User: The target is a Peptidase A2 domain-containing protein from Paenibacillus. Its site mixes acidic side chains, an arginine, aromatic rings and exposed backbone, so a binder has to satisfy charge, shape and hydrogen bonding together. The binder is an antibody Fv.

Target: MKIAYDGQLLTTDISVCYQGRTLQIKDIIIDTGSSRTVFSPDVLEEIGVTYENGDPVYEAYGVGGTVPFYTKVMDQIEIDALRIENVEIDVGILPKSHKGLLGLDILKTYGFTVDMEKLELRRPSATTSPT

Starting design: VH: QVQLQQSGPRLVRPSQTLSLTCAISGDSVSNVLYSWSWIRQSPSRGLEWLGRTEVGSMRRNDYAVSVKSRITVNPDTSRNQFTLQLNSVTPEDTALYYCARGTIGPVLGGWLFDYWGQGTLVTVSS VL: QSALTQPASVSGSPGQSITISCTGTSSIVGKLNYVSWYQQHPDKAPKVLLYENKKRPSGVSSRFSGSKSGNTASLTISGLQAEDQADYHCSSRYQPYHSVFGGGTKLTVL

Backbone model:
């Protein structure tokens, strides 16, 4: 799939589904420096994702100290033709109001390759299984 | 060859802070592919994972519920090491303490602790 | 009282096969949760035997094999040898980011 490069960041669009509601989120950062895929809470609120008692809570370090993140299971995430069901993601406020990070938890698990020459995010020809 | 070398005191009085250091050679504490954990062992509890730090675009720490209010794990990229601080210790914190390198969280759907320090027996008594 | 249950001890004679179980809830040893196994000789740090339920790191004998079915992971040691006398620990994740160990199993080679 085609990706965008703004001179500093690589981005892609990701569709998420939660409890029957679907949202396409634009300008998700492709971040090989992140172990986790993360979405901003204000973006996911559009499809009813909010913190609920019992959700796992974790801390990340940001400006002014630690910031809480929580974990949700999305019913589905779609990245180009790849559909991943029942996928864990983190929710938390990101620097510079970024909408999300696509991390190594997905990129490595599904064998994605970032082609800087063609500005493409590609996988092996496998259809739906982790590699 | 990755090696983890532990240092720190072996005797700590109750109510004080237990502090241990794990020095890393053959890898970097900021390597995004790995996490850095403290694990302790006692006859009554066996192996008990205490906490983990991951250094990447956003630094993350995860702590066991049993110690979450008292524990801090800090990476030190300039010295290529990471530390354990456990506050307000009691005799129940007496254990053999290990540092360990692990795989990053759910990338593999689980954790593998592939390199371990030599262990530090810490006694908490007055 | 670990969230992963292992038998406290097992024994076997040289040349036999033995199996050590590791059982948890579906949220611990369930779908997408990988189990790792560690061997620990007296006065030594644990050493990884298996990861991702059944994969062996380089240098680990093929006598060690693993499987996972439902909420139970298993370590099988075939062709039991005196050097296999040790403690064996399973590990998995608990909640998305917490690690947990089983209570450990002492293997005695008779």
């Amino acid at each position: 799939m085609k990706i965008a490069y703004d001179g500093q960041l690589l981005t892609t669009d990701i569709s998420v589904c939660y409890q029957g509601r679907t949202l396409q989120i634009k300008d998700i950062i492709i971040d090989t420096g992140s172990s986790r895929t993360v979405f901003s809470p204000d973006v996911l609120e559009e499809i009813g994702v909010t913190y609920e008692n019992g959700d796992p809570v974790y801390e990340a370090y940001g400006v002014g100290g630690t910031v809480p993140f929580y974990t949700k299971v999305m019913d589905q995430i779609e990245i180009d033709a790849l559909r991943i069901e029942n996928v864990e993601i983190d929710v938390g406020i990101l620097p510079k109001s970024h909408k999300g990070l696509l991390g190594l938890d997905i990129l490595k698990t599904y064998g994605f390759t970032v082609d800087m020459e063609k500005l493409e995010l590609r996988r092996p020809s496998a259809t739906t299984s982790p590699t | 060859q990755v090696q983890l070398q532990q240092s720190g005191p072996r005797l700590v009085r109750p109510s004080q802070t237990l502090s241990l250091t794990c020095a890393i050679s053959g890898d970097s504490v900021s390597n995004v592919l790995y996490s850095w954990s403290w694990i302790r062992q006692s006859p009554s509890r066996g192996l008990e994972w205490l906490g983990r730090t991951e250094v990447g675009s956003m630094r993350r720490n995860d702590y066991a519920v049993s110690v979450k209010s008292r524990i801090t794990v800090n990476p030190d990229t300039s010295r290529n090491q990471f530390t354990l601080q456990l506050n307000s210790v009691t005799p129940e914190d007496t254990a053999l303490y290990y540092c360990a390198r692990g795989t990053i969280g759910p990338v593999l759907g689980g954790w593998l602790f592939d390199y371990w320090g030599q262990g530090t027996l810490v006694t908490v008594s007055s | 009282q670990s969230a992963l249950t292992q038998p406290a001890s097992v024994s076997g004679s040289p040349g036999q096969s033995i199996t050590i179980s590791c059982t948890g809830t579906s949220s611990i040893v369930g779908k997408l949760n990988y189990v790792s196994w560690y061997q620990q000789h007296p006065d030594k740090a644990p050493k990884v035997l298996l990861y991702e339920n059944k994969k062996r790191p380089s240098g680990v004998s093929s006598r060690f094999s693993g499987s996972k079915s439902g909420n139970t992971a298993s370590l099988t040691i075939s062709g039991l040898q005196a050097e296999d006398q040790a403690d064996y620990h399973c590990s998995s994740r608990y909640q998305p980011y917490h690690s947990v160990f089983g209570g450990g199993t002492k293997l005695t080679v008779l």

How do they meet?

Expert: No experimental data stand behind these structures or binding outcomes; both are computed predictions. Binder residues carry HC or LC for heavy or light chain, and unprefixed residues are the target's. Numbering is sequential along each chain, not by an antibody scheme.

CDR-H2 lies against the target's D31 to R36 loop and the strand bearing Y58 and Y61. CDR-H3 reaches the helical residues L104 and T109, while CDR-L3 meets R36, Y58, E88 and D90.

User: HC R60 in CDR-H2 rests against Y58, close to the positive R36. What's the binding verdict on HC R60→F?

Expert: Favorable: much stronger predicted binding, making this the running best. The ring packs against R36, Y58, A60 and F69. R36 loses its hydrogen bond to LC Y97 but gains salt bridges to HC E54 and HC D62. The edit probably both relieves charge repulsion and fills an aromatic patch.

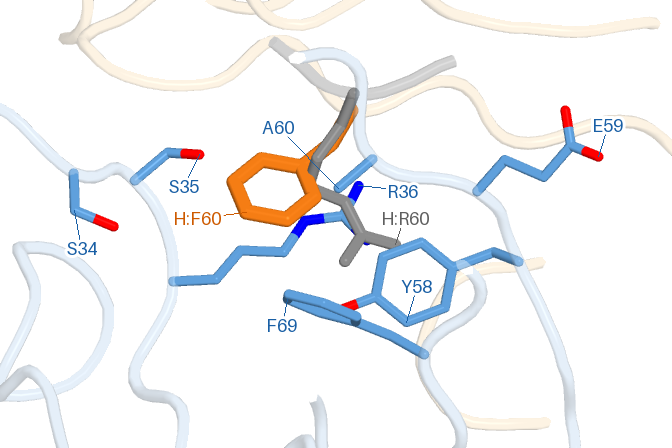
HC R60→F is shown near R36, Y58, A60 and F69, with the old side chain gray, the new one orange and target residues blue. In every panel, a dashed line is a polar contact in that particular model; the discussion ignores those that don't recur across predictions.

User: HC M58 in CDR-H2 contacts F69. Statement: HC M58→V would impair recognition of the target. True?

Expert: True, recognition is predicted to be impaired. Valine only grazes G33, A60, Y61 and L101. The short, branched side chain apparently lacks methionine's reach to F69.

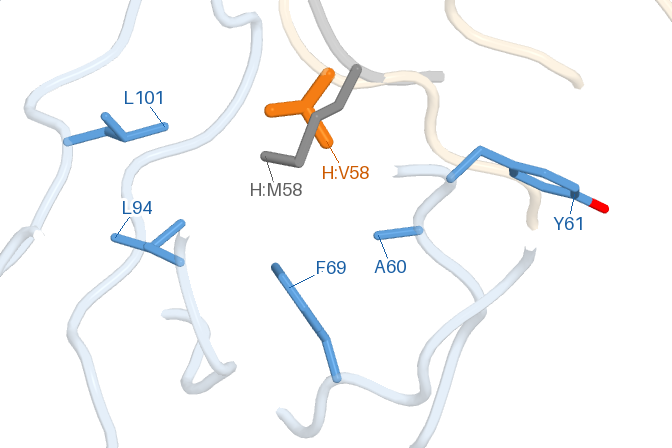
HC M58→V is shown with Y61, F69, L94 and L101.

User: In CDR-H2, HC E54 bonds to S35 and R36, HC S57 hydrogen-bonds to the G33 backbone, and HC M58 meets F69. Characterise the binding outcome of HC E54→Y + HC S57→D + HC M58→D.

Expert: Greatly impaired binding is predicted, with no reliable placement of the antibody. Losing a salt bridge and putting a carboxylate in nonpolar surroundings could both hurt, but the edits cannot be separated.

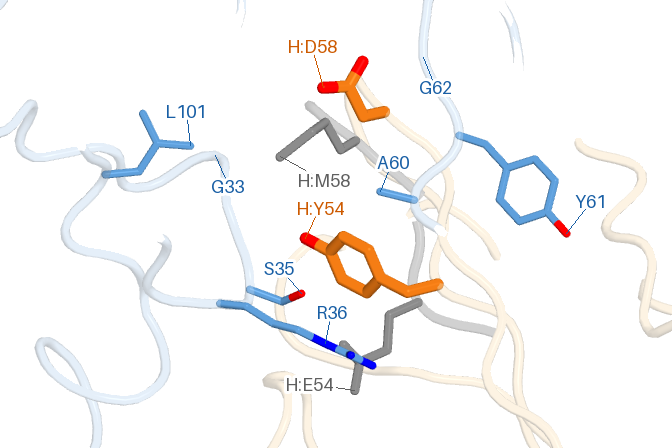
HC M58→D and HC E54→Y are overlaid on the earlier pose near S35, R36 and L101.

User: HC S57 holds G33, while LC Y97 in CDR-L3 lies against R36 and Y58 and hydrogen-bonds to D90. Will the target be bound less tightly after HC S57→T + LC Y97→D?

Expert: Yes, far less tightly in the prediction, and the new contacts are uncertain. Threonine's extra methyl may crowd the target loop, and aspartate may repel D90.

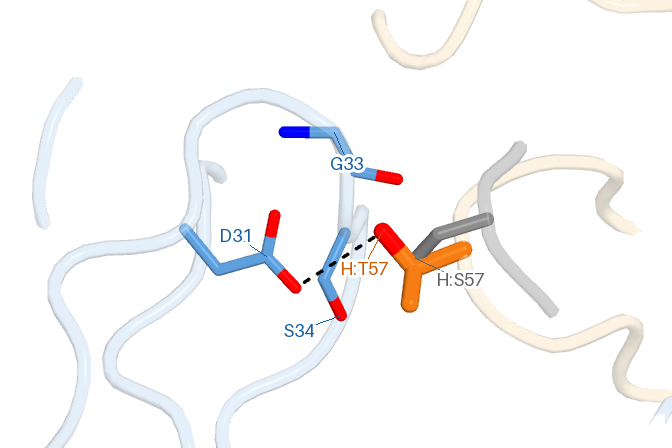
HC S57→T is shown beside D31, G33 and S34.

User: HC V107 in CDR-H3 touches V87, D105, I106 and Y110; LC L32 in CDR-L1 brushes N86; LC Y97 meets R36, Y58 and D90. Does the HC V107→F + LC L32→V + LC Y97→T variant bind more tightly than the running best?

Expert: No; modelled binding is far weaker, and no dependable complex emerges. Phenylalanine might overfill valine's space, while threonine probably cannot span tyrosine's contacts.

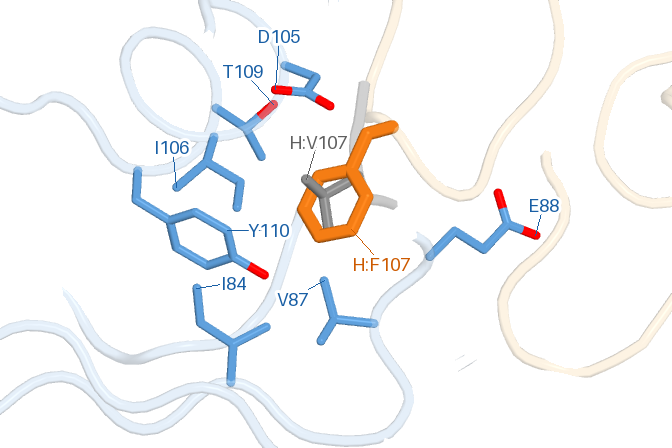
HC V107→F is shown among V87, D105, I106 and Y110.

User: HC G105 in CDR-H3 just reaches D105. What's the binding verdict on HC G105→A?

Expert: Indifferent: no real change in predicted binding. Alanine also only skims D105, and Y58 trades contact with HC F60 for LC P96. The methyl seems to have little to grip. The running best still carries only HC R60→F.

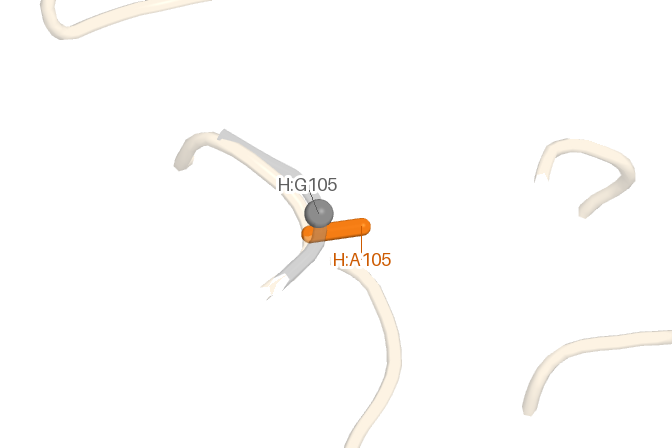
HC G105→A is shown with no target residue close enough to draw.

User: HC L33 in CDR-H1 contacts K108, HC I104 in CDR-H3 contacts L104, and LC Y97 spans R36, Y58 and D90. Statement: HC L33→T + HC I104→L + LC Y97→Q would impair recognition. True?

Expert: True, computed recognition is badly impaired. HC L104 keeps its predecessor's contact, but HC T33 hardly reaches L104 and K108, and LC Q97 retains only R36. Lost packing and the missing D90 hydrogen bond are plausible causes, though neither is isolated.

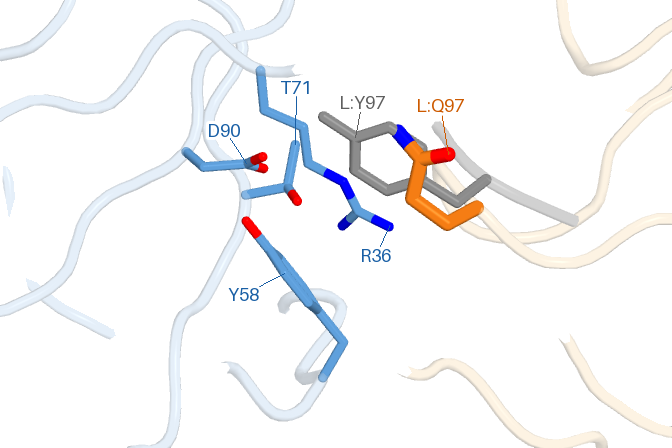
LC Y97→Q is shown with R36, Y58, T71 and D90.

User: Characterise the binding outcome of LC Y97→G alone, which removes the ring touching R36, Y58 and D90.

Expert: Severely impaired binding is expected, with no trustworthy bound arrangement. This single edit points to the tyrosine as an anchor, although glycine may also loosen the loop.

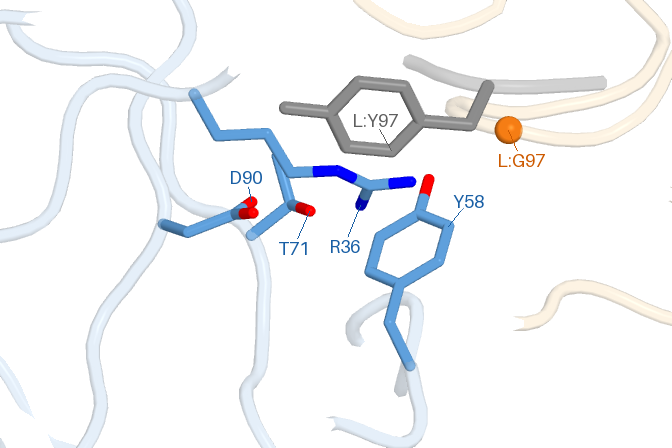
LC Y97→G is shown near R36, Y58 and D90.

User: Again, HC L33 touches K108, HC I104 touches L104, and LC Y97 touches R36, Y58 and D90. Will the target be bound less tightly after HC L33→F + HC I104→L + LC Y97→R?

Expert: Yes, less tightly, as modelled. HC F33 contacts L104 and K108, and HC L104 contacts S35 and L104. LC R97 forms salt bridges with E88 and D90 but gives up Y58, and both it and HC R52 sit near R36. Repulsion and lost ring packing may outweigh the new bridges, though the HC edits could contribute.

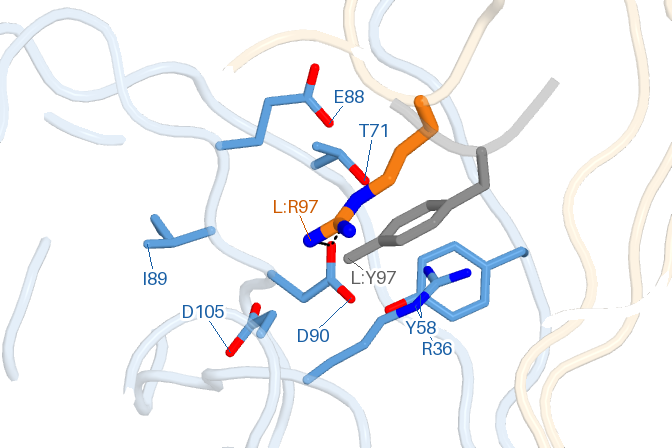
LC Y97→R is shown with R36, Y58, E88 and D90.

User: HC F60 sits against R36, Y58, A60 and F69, and LC R93 in CDR-L3 forms a salt bridge with E88. Does the HC F60→K + LC R93→H variant bind more tightly than the running best?

Expert: No; predicted binding is much weaker, and the geometry is unresolved. Lysine presumably restores repulsion with R36, while the mostly neutral histidine is unlikely to keep the bridge.

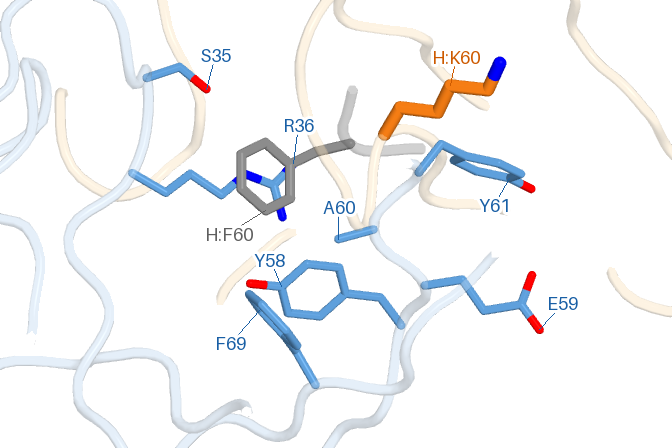
HC F60→K is overlaid on the earlier pose near R36, Y58 and F69.

User: HC S57 bonds to G33, and HC F60 occupies that patch by R36 and Y58. What's the binding verdict on HC S57→I + HC F60→M?

Expert: Unfavorable: far weaker computed binding, without a credible structure to inspect. The variant surrenders a hydrogen-bonding hydroxyl and a flat ring, and either loss could matter.

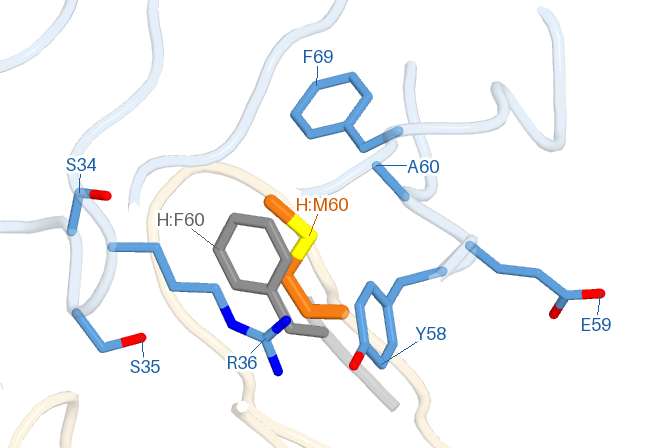
HC F60→M is shown with R36, Y58, A60 and F69.

User: HC L108 in CDR-H3 leans on T109, and LC Y97 on R36, Y58 and D90. Statement: HC L108→R + LC Y97→W would impair recognition. True?

Expert: Not true; recognition is predicted to improve, and both edits join the running best. HC R108 forms salt bridges with D90 and D105, packs against E88 and I89, and hydrogen-bonds to the T37 backbone. LC W97 preserves tyrosine's packing and D90 hydrogen bond, as an indole with an NH donor can. Elsewhere, HC M58 gains P95 and HC L33 loses K108. Arginine seems well matched to this acidic patch, but the credit belongs to the pair.

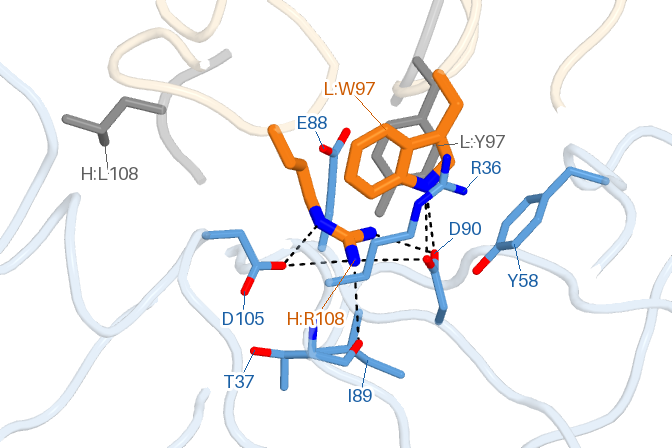
LC Y97→W and HC L108→R are shown with R36, Y58, E88, D90 and D105.

User: HC G56 in CDR-H2 lightly touches G33, and LC R93 pairs with E88. Characterise the binding outcome of HC G56→N + LC R93→E.

Expert: Strongly impaired binding is predicted, with no convincing fit. Glutamate would face E88 with a like charge, and asparagine might strain a loop shape that suits glycine.

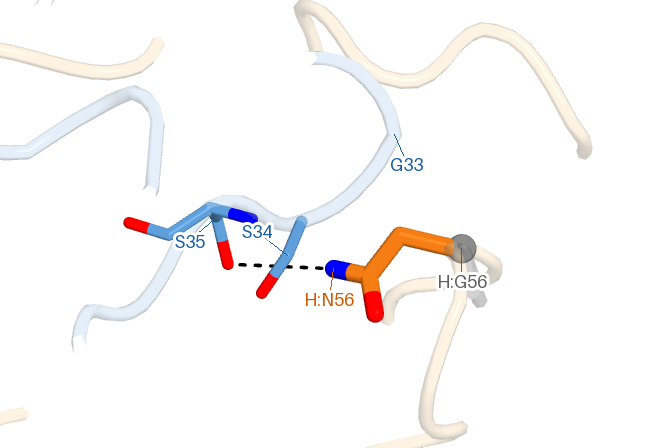
HC G56→N is shown beside G33, S34 and S35.

User: HC F60 now contacts R36, A60 and F69. Its neighbour HC N61 touches the target's Y61 and shares a backbone hydrogen bond with E59, and LC R93 pairs with E88. Will the target be bound less tightly after HC F60→Y + HC N61→Y + LC R93→S?

Expert: No, more tightly by prediction, so all three are carried forward. HC Y60 hydrogen-bonds to S34 and packs against R36, Y58 and A60. HC Y61 keeps the backbone bond and lies against E59 and T66, while HC M58 gains L94 and L101. LC S93 has no stable contact, HC V32 loses some packing, and HC R108 loses its T37 bond. The CDR-H2 gains probably outweigh these losses, though no edit is tested alone.

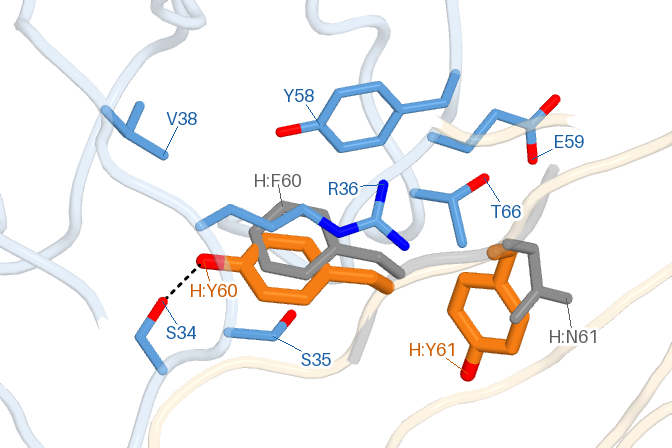
HC F60→Y and HC N61→Y are shown with S34, R36, Y58, E59 and T66.

User: HC S57 now nestles against G33 and hydrogen-bonds to both its backbone and D31. Does the HC S57→G variant bind more tightly than the running best?

Expert: No; expected binding is far weaker, and the antibody's position becomes uncertain. Glycine could still bond through its backbone, so the likely cost is the missing hydroxyl, perhaps with added flexibility.

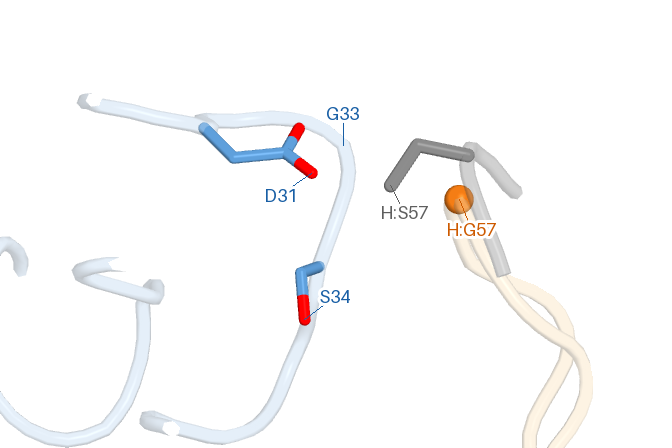
HC S57→G is shown beside D31, G33 and S34.

User: HC Y60 bonds to S34 and contacts R36, Y58 and A60. What's the binding verdict on HC Y60→M?

Expert: Unfavorable: much weaker modelled binding. Methionine keeps those packing partners but loses the S34 bond. HC S57 also stops packing against G33, and HC M58 against L101. A rigid ring may brace the loop in a way that a flexible chain cannot.

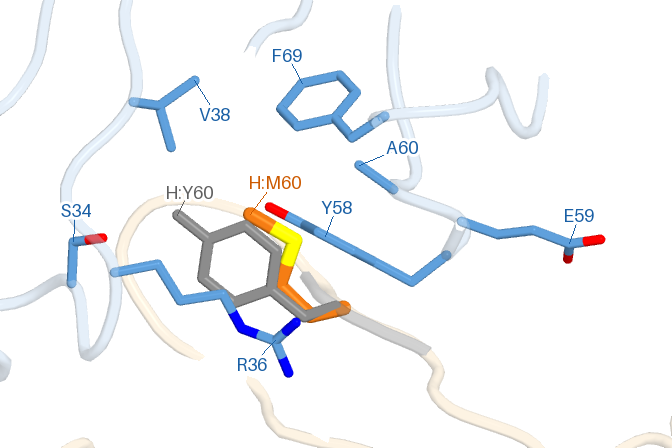
HC Y60→M is shown with S34, R36, Y58 and A60.

User: HC E54 engages S35 and R36, HC S57 engages D31 and G33, and HC R59 meets the target's Y61 through packing and a backbone hydrogen bond. Statement: HC E54→Y + HC S57→K + HC R59→W would impair recognition. True?

Expert: True, predicted recognition is sharply impaired, and no contacts can be assigned with confidence. Lysine may be too long for serine's niche, and tyrosine cannot replace the R36 salt bridge. Tryptophan's share is unknown.

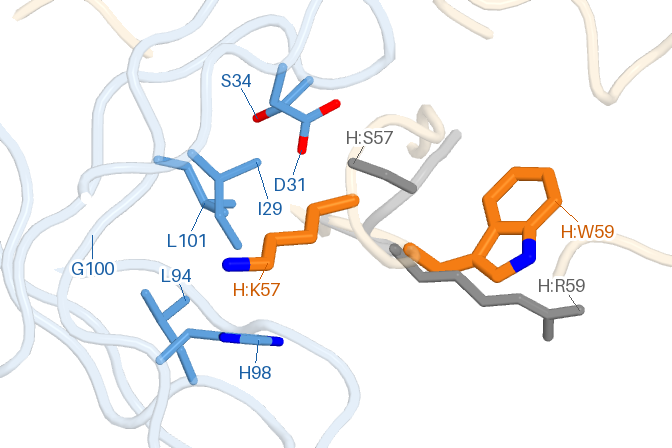
HC S57→K and HC R59→W are overlaid on the earlier pose near D31, S34, L94 and L101.

User: Which design is best overall?

Expert: Relative to the start, it carries HC R60→Y + HC N61→Y + HC L108→R + LC R93→S + LC Y97→W. It is predicted to bind far better, with a confidently modelled interface.

Final design: VH: QVQLQQSGPRLVRPSQTLSLTCAISGDSVSNVLYSWSWIRQSPSRGLEWLGRTEVGSMRYYDYAVSVKSRITVNPDTSRNQFTLQLNSVTPEDTALYYCARGTIGPVRGGWLFDYWGQGTLVTVSS VL: QSALTQPASVSGSPGQSITISCTGTSSIVGKLNYVSWYQQHPDKAPKVLLYENKKRPSGVSSRFSGSKSGNTASLTISGLQAEDQADYHCSSSYQPWHSVFGGGTKLTVL

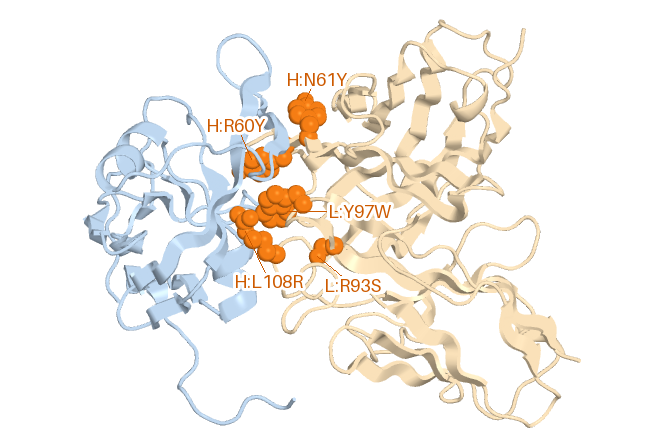
The whole final complex is shown with the target pale blue, the binder pale orange and side chains that differ from the start as orange spheres.

User: What does this target want from a binder?

Expert: The predictions favor aromatic rings against R36 and Y58: tyrosine or phenylalanine at HC 60, and tryptophan or tyrosine at LC 97, where the side chain also donates a hydrogen bond to D90. They favor a small serine at HC 57 against D31 and G33, and a long, nonpolar methionine at HC 58 reaching F69.

With less certainty, since the evidence comes from combined edits, they favor glutamate at HC 54 for R36, arginine at HC 108 for D90 and D105, and tyrosine at HC 61, whose backbone pairs with the target strand alongside that of HC R59. The LC R93 salt bridge appears dispensable in the final setting, and HC 105 accepts glycine or alanine.

They argue against positive charge beside R36, acidic side chains facing E88 or D90, replacing HC S57, shortening HC M58, and exchanging either aromatic anchor for a small or flexible side chain.